# Side-chain replacements in a minibinder against a response regulatory domain

The target is a response regulatory domain-containing protein from unclassified Candidatus Omnitrophota, possibly represented here by a single domain.

Target sequence: MNKILVIDDDQDLAEIIKAVLEYVGYSVLVSHEAKDGIIKAKEQKPDLILLDIVLPGMDGPEATKILKSENITKDIPVIFLTGLVSNEDTGSGLGSINIDGVEYQNIAKPFENEKLLEIIRSVLG

Starting binder sequence: SDRLRRRLERIYRRFLERREEIREEMREERDGDGEVSEDLRRQLRRVNANIEILEDLIEDVDRDQQ

Predicted starting complex, target first:
Amino acid sequence: MNKILVIDDDQDLAEIIKAVLEYVGYSVLVSHEAKDGIIKAKEQKPDLILLDIVLPGMDGPEATKILKSENITKDIPVIFLTGLVSNEDTGSGLGSINIDGVEYQNIAKPFENEKLLEIIRSVLG
Amino acid sequence: SDRLRRRLERIYRRFLERREEIREEMREERDGDGEVSEDLRRQLRRVNANIEILEDLIEDVDRDQQ
């Protein structure tokens, strides 16, 4: 059973994502802070991390740099969750996130559940 | 999936209640001759986005049970 770690300070959204993913058979861990999420990643070794870009304190890009700097977590794939940008239309906030020359997939909120699952399957196989 | 549907309905009802609470707070701020705070506007945007995601999920679950 694949294990997914969700890191998002929006507790209600995390509950929805957990319900969606558990419904299709994933094991789900939730963290509401980047530091706690990094600890869980090291301890529980999830197969994938869904990581909100905007977090209070340490943000998603900073957390990703830490995860990729450590042998125990560097190989865990990361998919970013991005918020709705008030002045952008569909397609203008294109979802590529670059951190230290590495491109990461992302999905905009609000998302369609089929799209979320499709992206996850493309990474986990 | 009936268990999932009931779980989603409970979450949905809670989100609707939270949205109405935010709207009531916004009405109180306007009635007090103040501007609605950016914090309340942000909370409303967040809960509305979450409601949209949840409605889509409930629709999918209902469709899968045909």
């Amino acid at each position: 059973m694949n294990k997914i770690l969700v890191i998002d300070d929006d507790q209600d959204l995390a509950e929805i994502i957990k319900a969606v993913l558990e419904y299709v058979g994933y094991s789900v861990l939730v963290s509401h802070e980047a530091k706690d999420g990094i600890i869980k990643a090291k301890e529980q070794k999830p197969d994938l991390i869904l990581l909100d870009i905007v977090l209070p304190g340490m943000d998603g890009p900073e957390a990703t740099k830490i995860l990729k700097s450590e042998n125990i977590t560097k190989d865990i794939p990361v998919i970013f969750l991005t918020g709705l940008v008030s002045n952008e239309d569909t397609g203008s906030g294109l979802g590529s996130i670059n951190i230290d020359g590495v491109e990461y997939q992302n999905i905009a909120k609000p998302f369609e559940n089929e799209k979320l699952l499709e992206i996850i399957r493309s990474v986990l196989g | 999936s009936d268990r999932l549907r009931r779980r989603l309905e409970r979450i949905y009802r809670r989100f609707l209640e939270r949205r109405e609470e935010i709207r009531e707070e916004m009405r109180e701020e306007r009635d007090g001759d103040g501007e609605v705070s950016e914090d309340l506007r942000r909370q409303l945007r967040r809960v509305n986005a979450n409601i949209e995601i949840l409605e889509d999920l409930i629709e999918d679950v209902d469709r899968d049970q045909q």

All structures and binding effects described here are computed predictions, and none has been measured.

## 1. L4I and A49S

In the binder, L4 on the first helix rests against target Y23, and A49 on the second grazes target P110. Following L4I and A49S, the complex is predicted to be more stable, and this mutant becomes the incumbent, the design to beat. I4 keeps the Y23 contact and S49 sits more firmly on P110. Closer packing may explain the gain, though neither replacement can be credited alone.

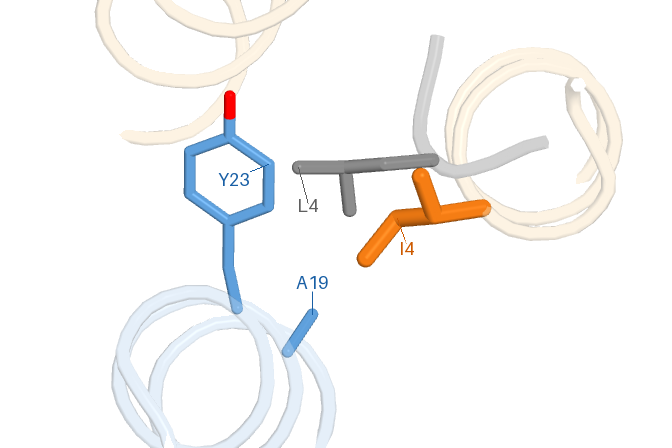
L4I beside target A19 and Y23, with the old side chain in gray, the new one in orange and target residues in blue. These views use one predicted model apiece and draw its polar contacts as dashes; the text goes by what most predictions agree on, which may be fewer bonds.

## 2. I4Q and V61K

Binder I4 and V61 both lie against target Y23. The predicted effect of I4Q with V61K is strongly unfavorable for binding, and the incumbent stays. The mutant cannot be placed reliably on the target. Polar side chains are probably poor substitutes for the hydrophobic cover around the tyrosine ring.

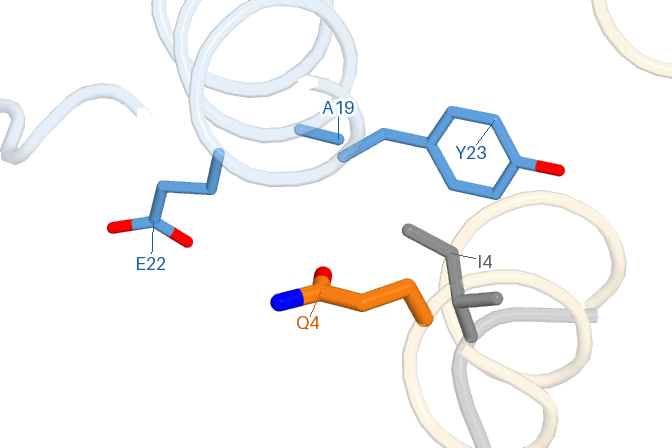
I4Q with target A19, E22 and Y23.

## 3. D56N and L57M

Binder D56 hydrogen-bonds to target N113, including its backbone, while L57 touches target A19, V20 and Y23. With D56N and L57M, the modelled association deteriorates, so both are dropped. M57 reaches V20, Y23 and N113, but N56 only brushes the F111–N113 stretch, and binder I53 leaves target I16. Neutral asparagine may accept hydrogen bonds less well than aspartate here, although methionine could share the blame.

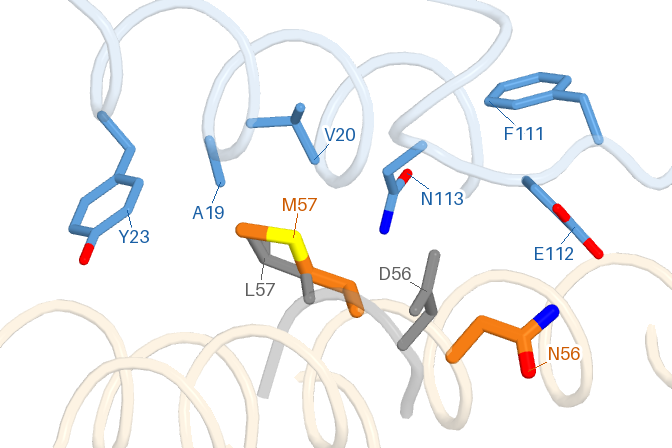
L57M and D56N with target A19, V20, Y23, F111, E112 and N113.

## 4. E52I

Binder E52 lies on target P110. Set against the incumbent, E52I has the advantage in predicted binding and is carried forward. I52 touches the same proline. A hydrophobic side chain likely suits this nonpolar ring better than a carboxylate, which is costly to shield from water.

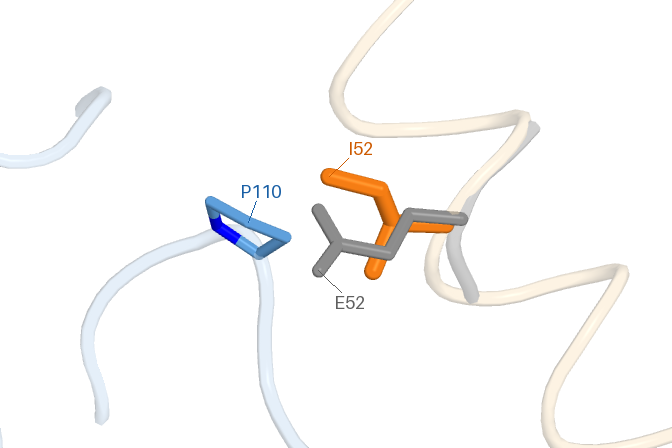
E52I with target P110.

## 5. F15I and D60A

Binder F15 contacts target D12 and I16, and D60 skims target Y23. Following F15I and D60A, the computed complex is more stable, making this the new incumbent. I15 retains only D12, and A60 has no lasting contact. Binder L54 now meets I16, while binder N50 and I53 withdraw from it. This repacking may help, as may removing an acid that lay near target E114 in the starting design.

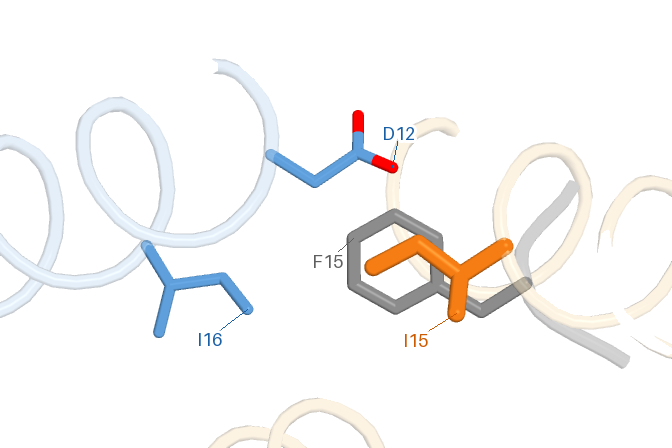
F15I with target D12 and I16.

## 6. I53V and L54Q

Binder I53 packs against target P110 and F111, with a backbone hydrogen bond to target N113, and L54 covers target I16. I53V with L54Q is predicted to be unfavorable for binding and is not kept. V53 preserves the packing, but its backbone bond disappears, as does a bond from binder D56 to N113. Q54 still touches I16, where a polar amide is plausibly a poor partner.

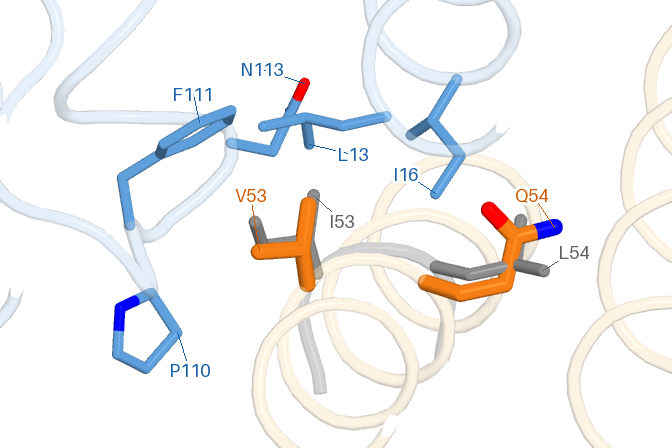
I53V and L54Q with target L13, I16, P110, F111 and N113.

## 7. I15F and L57R

Binder I15 touches target D12, and L57 touches target V20. With I15F and L57R, the predicted association deteriorates sharply, leaving the incumbent in place. No dependable bound arrangement emerges. Earlier designs accommodated F15, so the likelier cause is a long, charged arginine pressed against hydrophobic V20.

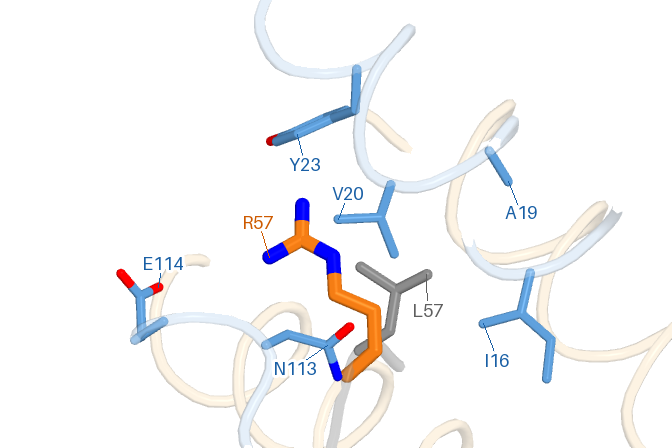
L57R with target I16, A19, V20, Y23, N113 and E114.

## 8. S49F and D56H

Binder S49 sits on target P110, and D56 hydrogen-bonds to target N113. Against S49F with D56H, the incumbent keeps the advantage in predicted binding. F49 spans target K109 and P110, while H56 lies on target E112. Both D56 and the binder I53 backbone bond are gone from N113, a loss that the added aromatic contact apparently does not repay.

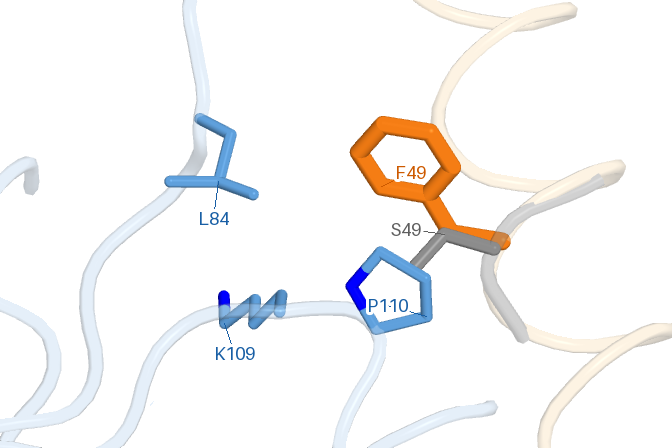
S49F with target L84, K109 and P110.

## 9. L57V and D64F

Binder L57 contacts target V20, while D64 packs against and hydrogen-bonds to target Y23. Following L57V and D64F, the modelled complex is about equally stable, and the incumbent is retained. V57 touches V20 and target N113, and F64 hardly reaches Y23. A smaller hydrophobic residue thus seems acceptable at 57. Hydrogen bonds from binder I53 and D56 to N113 also lapse, so not every bond there appears essential.

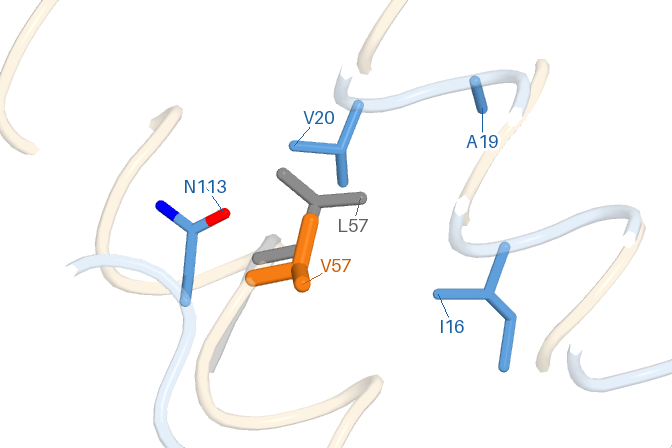
L57V with target I16, A19, V20 and N113.

## 10. R46N and N50H

Binder R46 forms salt bridges with target D9 and D10, and N50 hydrogen-bonds to D10 while touching target L13. The computed effect of R46N with N50H is unfavorable for binding, so neither is adopted. N46 and H50 each hydrogen-bond to D10, and H50 touches both L13 and target I16. The salt bridges are lost, but the bulkier ring at 50 could equally be responsible.

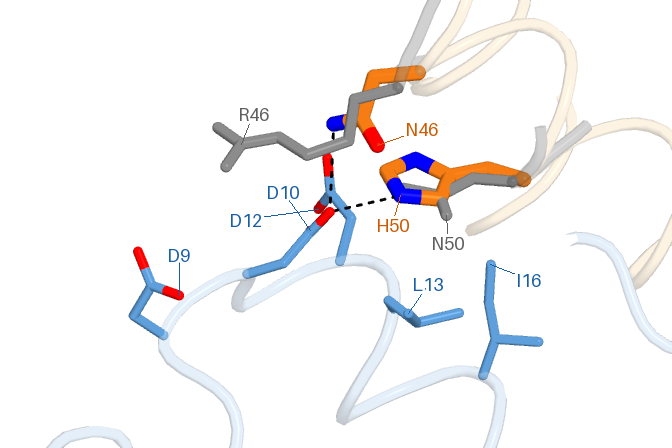
N50H and R46N with target D9, D10, D12, L13 and I16.

## 11. S49A and L54F

Binder S49 rests on target P110, and L54 on target I16. With S49A and L54F, association is predicted to deteriorate, and the incumbent stands. Both positions keep their partners and some neighbors gain contacts, so the contacts offer no clear explanation. Phenylalanine may fit less well than leucine, or undoing A49S may carry a cost.

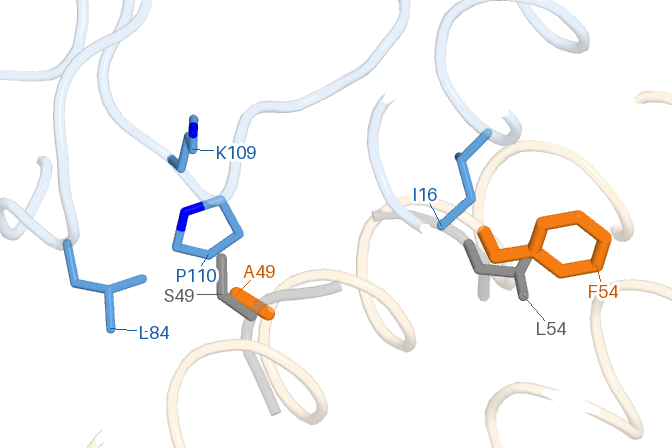
S49A and L54F with target I16, L84, K109 and P110.

## 12. I15H and S49F

Binder I15 lies against target D12, and S49 against target P110. Compared with I15H and S49F, the incumbent holds a large advantage in predicted binding. H15 and F49 touch the same partners, which leaves the drop unexplained by contacts. Both mutants containing F49 fare badly, suggesting that this position prefers a small residue, though histidine may also contribute.

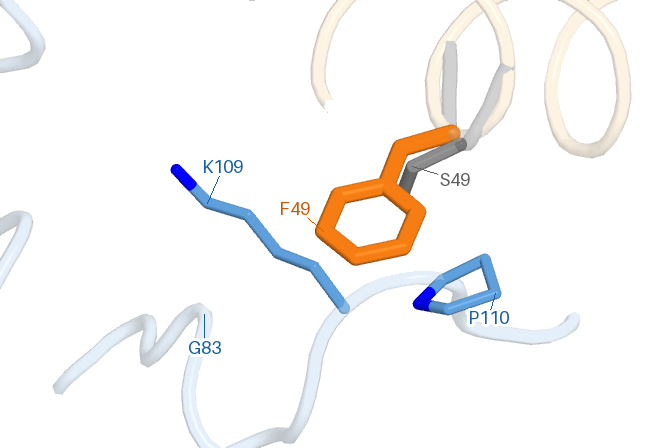
S49F with target G83, K109 and P110.

## 13. D64E

Near the binder's C terminus, D64 both packs against and hydrogen-bonds to target Y23. Following D64E, the predicted stability of the complex is essentially unchanged, and D64 stays. E64 keeps the hydrogen bond without the packing, suggesting that the packing contributes little.

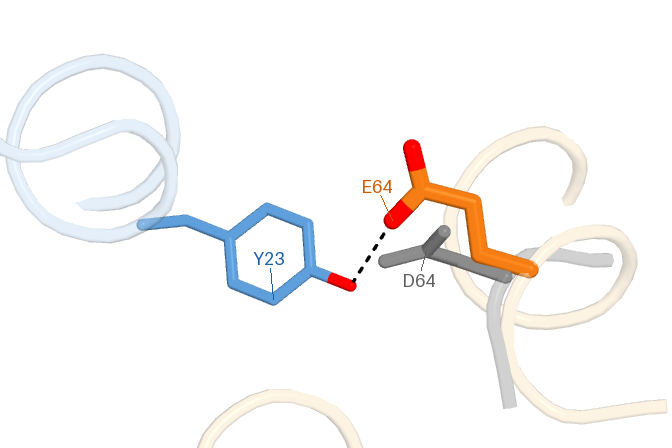
D64E with target Y23.

## 14. I53V

Binder I53 contacts target P110 and F111 and bonds through its backbone to target N113. On its own, I53V is predicted to be neutral for binding and is not carried forward. V53 preserves these interactions, so the extra carbon of isoleucine seems dispensable. This points to L54Q as the likely liability in mutant 6.

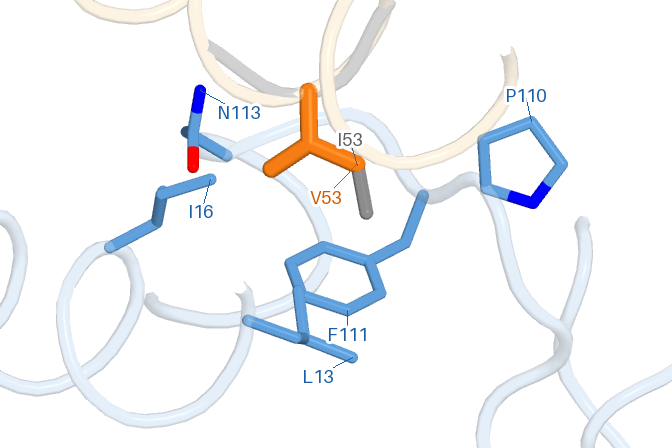
I53V with target L13, I16, P110, F111 and N113.

## 15. R46K and D64N

Binder R46 pairs with the charges of target D9 and D10, and D64 bonds to target Y23. With R46K and D64N, the modelled association seems to hold, and the incumbent is unchanged. K46 and N64 make only glancing contact with those residues. The original interactions probably add little, as is common for polar pairs exposed to water.

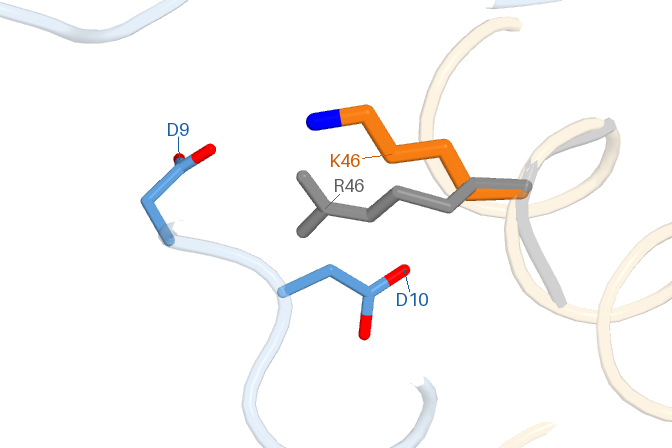
R46K with target D9 and D10.

## 16. I11S and N50R

Binder I11 packs against target E15, while N50 engages target D10 and L13. Against I11S with N50R, predicted binding favors the incumbent by a wide margin. R50 forms salt bridges with target D10 and D12 and touches L13 and I16, but S11 has no steady partner. Binder I4 also loses target Y23, and binder R7 loses target A19 and E22. The first helix appears to loosen, whether from the missing isoleucine or from crowding by arginine.

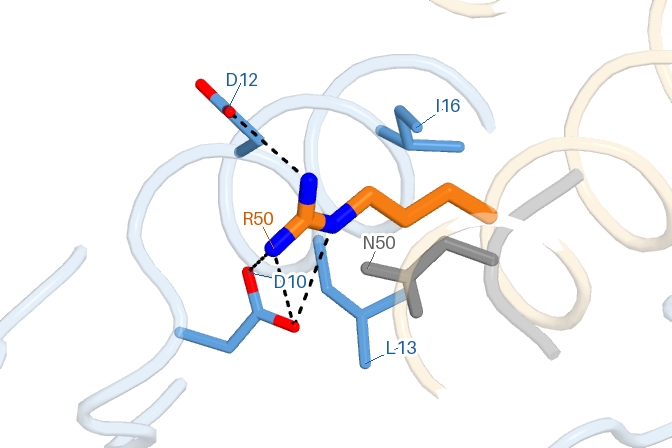
N50R with target D10, D12, L13 and I16.

## 17. I11K and I53V

Binder I11 rests on target E15, and I53 on target P110 and F111. Following I11K and I53V, the complex is predicted to be less stable, and the pair is discarded. K11 gains salt bridges to target D12 and E15, but binder R14 loses its bridge to E15, and binder R7 parts from target A19 and E22. V53 keeps its contacts and adds target I16. Since I53V alone is neutral, lysine is the likely cause, perhaps by competing with the neighboring arginines.

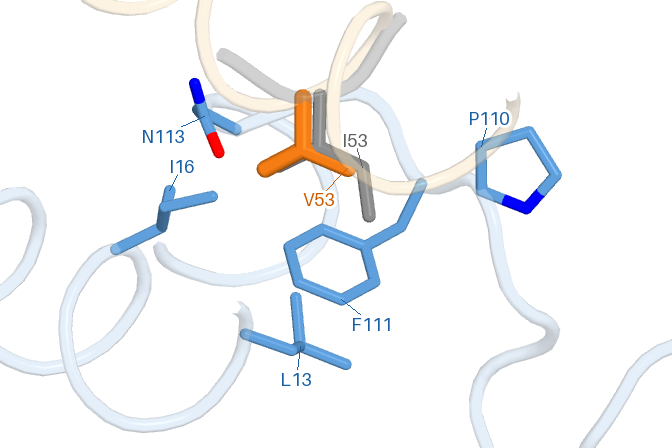
I53V with target L13, I16, P110, F111 and N113.

## 18. R46T and I53V

Binder R46 bridges target D9 and D10, and I53 lies on target P110 and F111. The computed effect of R46T with I53V is neutral for binding, so the incumbent remains. V53 keeps its contacts, whereas T46 only just reaches D10. The salt bridges again look expendable, which makes N50H the more probable problem in mutant 10.

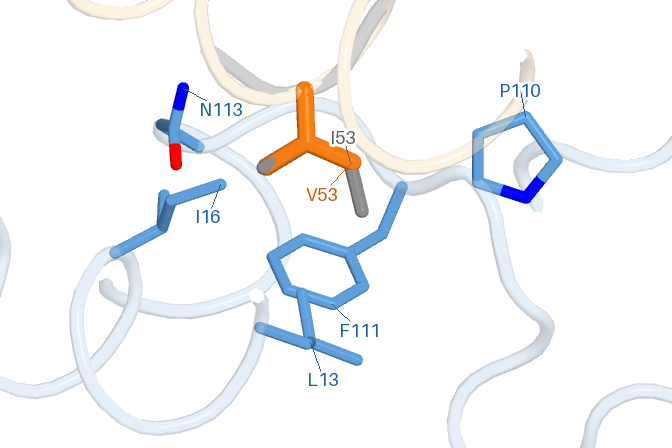
I53V with target L13, I16, P110, F111 and N113.

## 19. I4Y and L57A

Binder I4 touches target Y23, and L57 touches target V20. With I4Y and L57A, the predicted association improves, and this mutant becomes the incumbent. Y4 spreads across target A19, V20 and Y23, while A57 makes only light contact with V20 and target N113. Binder V61 and D64 lose their respective packing and hydrogen bond with Y23. The larger ring may use space vacated by leucine, but the two effects cannot be separated.

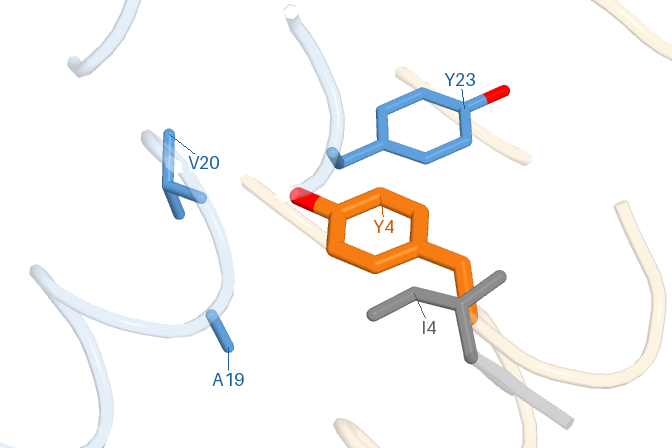
I4Y with target A19, V20 and Y23.

## The final design and what the target favors

Mutant 19 is the best design overall and is predicted to bind far better than the start, with a confidently modelled interface. Its net replacements are L4Y, F15I, A49S, E52I, L57A and D60A.

Final binder sequence: SDRYRRRLERIYRRILERREEIREEMREERDGDGEVSEDLRRQLRRVNSNIIILEDAIEAVDRDQQ

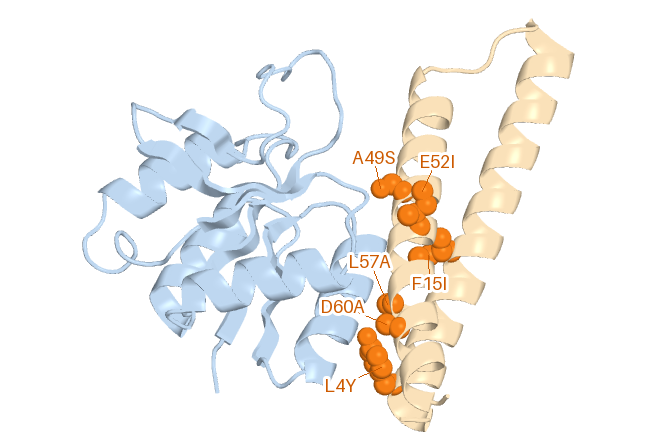
The final complex, with the target in pale blue, the binder in pale orange and side chains that differ from the start as orange spheres.

The predictions favor nonpolar cover on the target's hydrophobic surfaces. Binder Y4, paired with a small A57, covers target A19, V20 and Y23, and binder L54 covers target I16. Target P110 is best served by a small residue at binder position 49, isoleucine at 52, and isoleucine or valine at 53, which also meets target F111. Only for E52I is a predicted gain isolated to one replacement.

Along the target's acidic stretch, the favored arrangement keeps binder I11 and I15 against target E15 and D12, with binder R7, R14 and R18 supplying salt bridges to target E22, E15 and D12. Binder N50 and D56 provide compact hydrogen-bonding groups for target D10 and N113. Binder positions 46 and 64 appear tolerant.

With the caution that most were tested in pairs, the predictions disfavor glutamine at binder positions 4 and 54, serine or lysine at 11, arginine at 57, bulky residues at 49, 50 and 54, and replacement of D56. Added salt bridges bring no predicted benefit in the mutants where existing first-helix contacts are lost.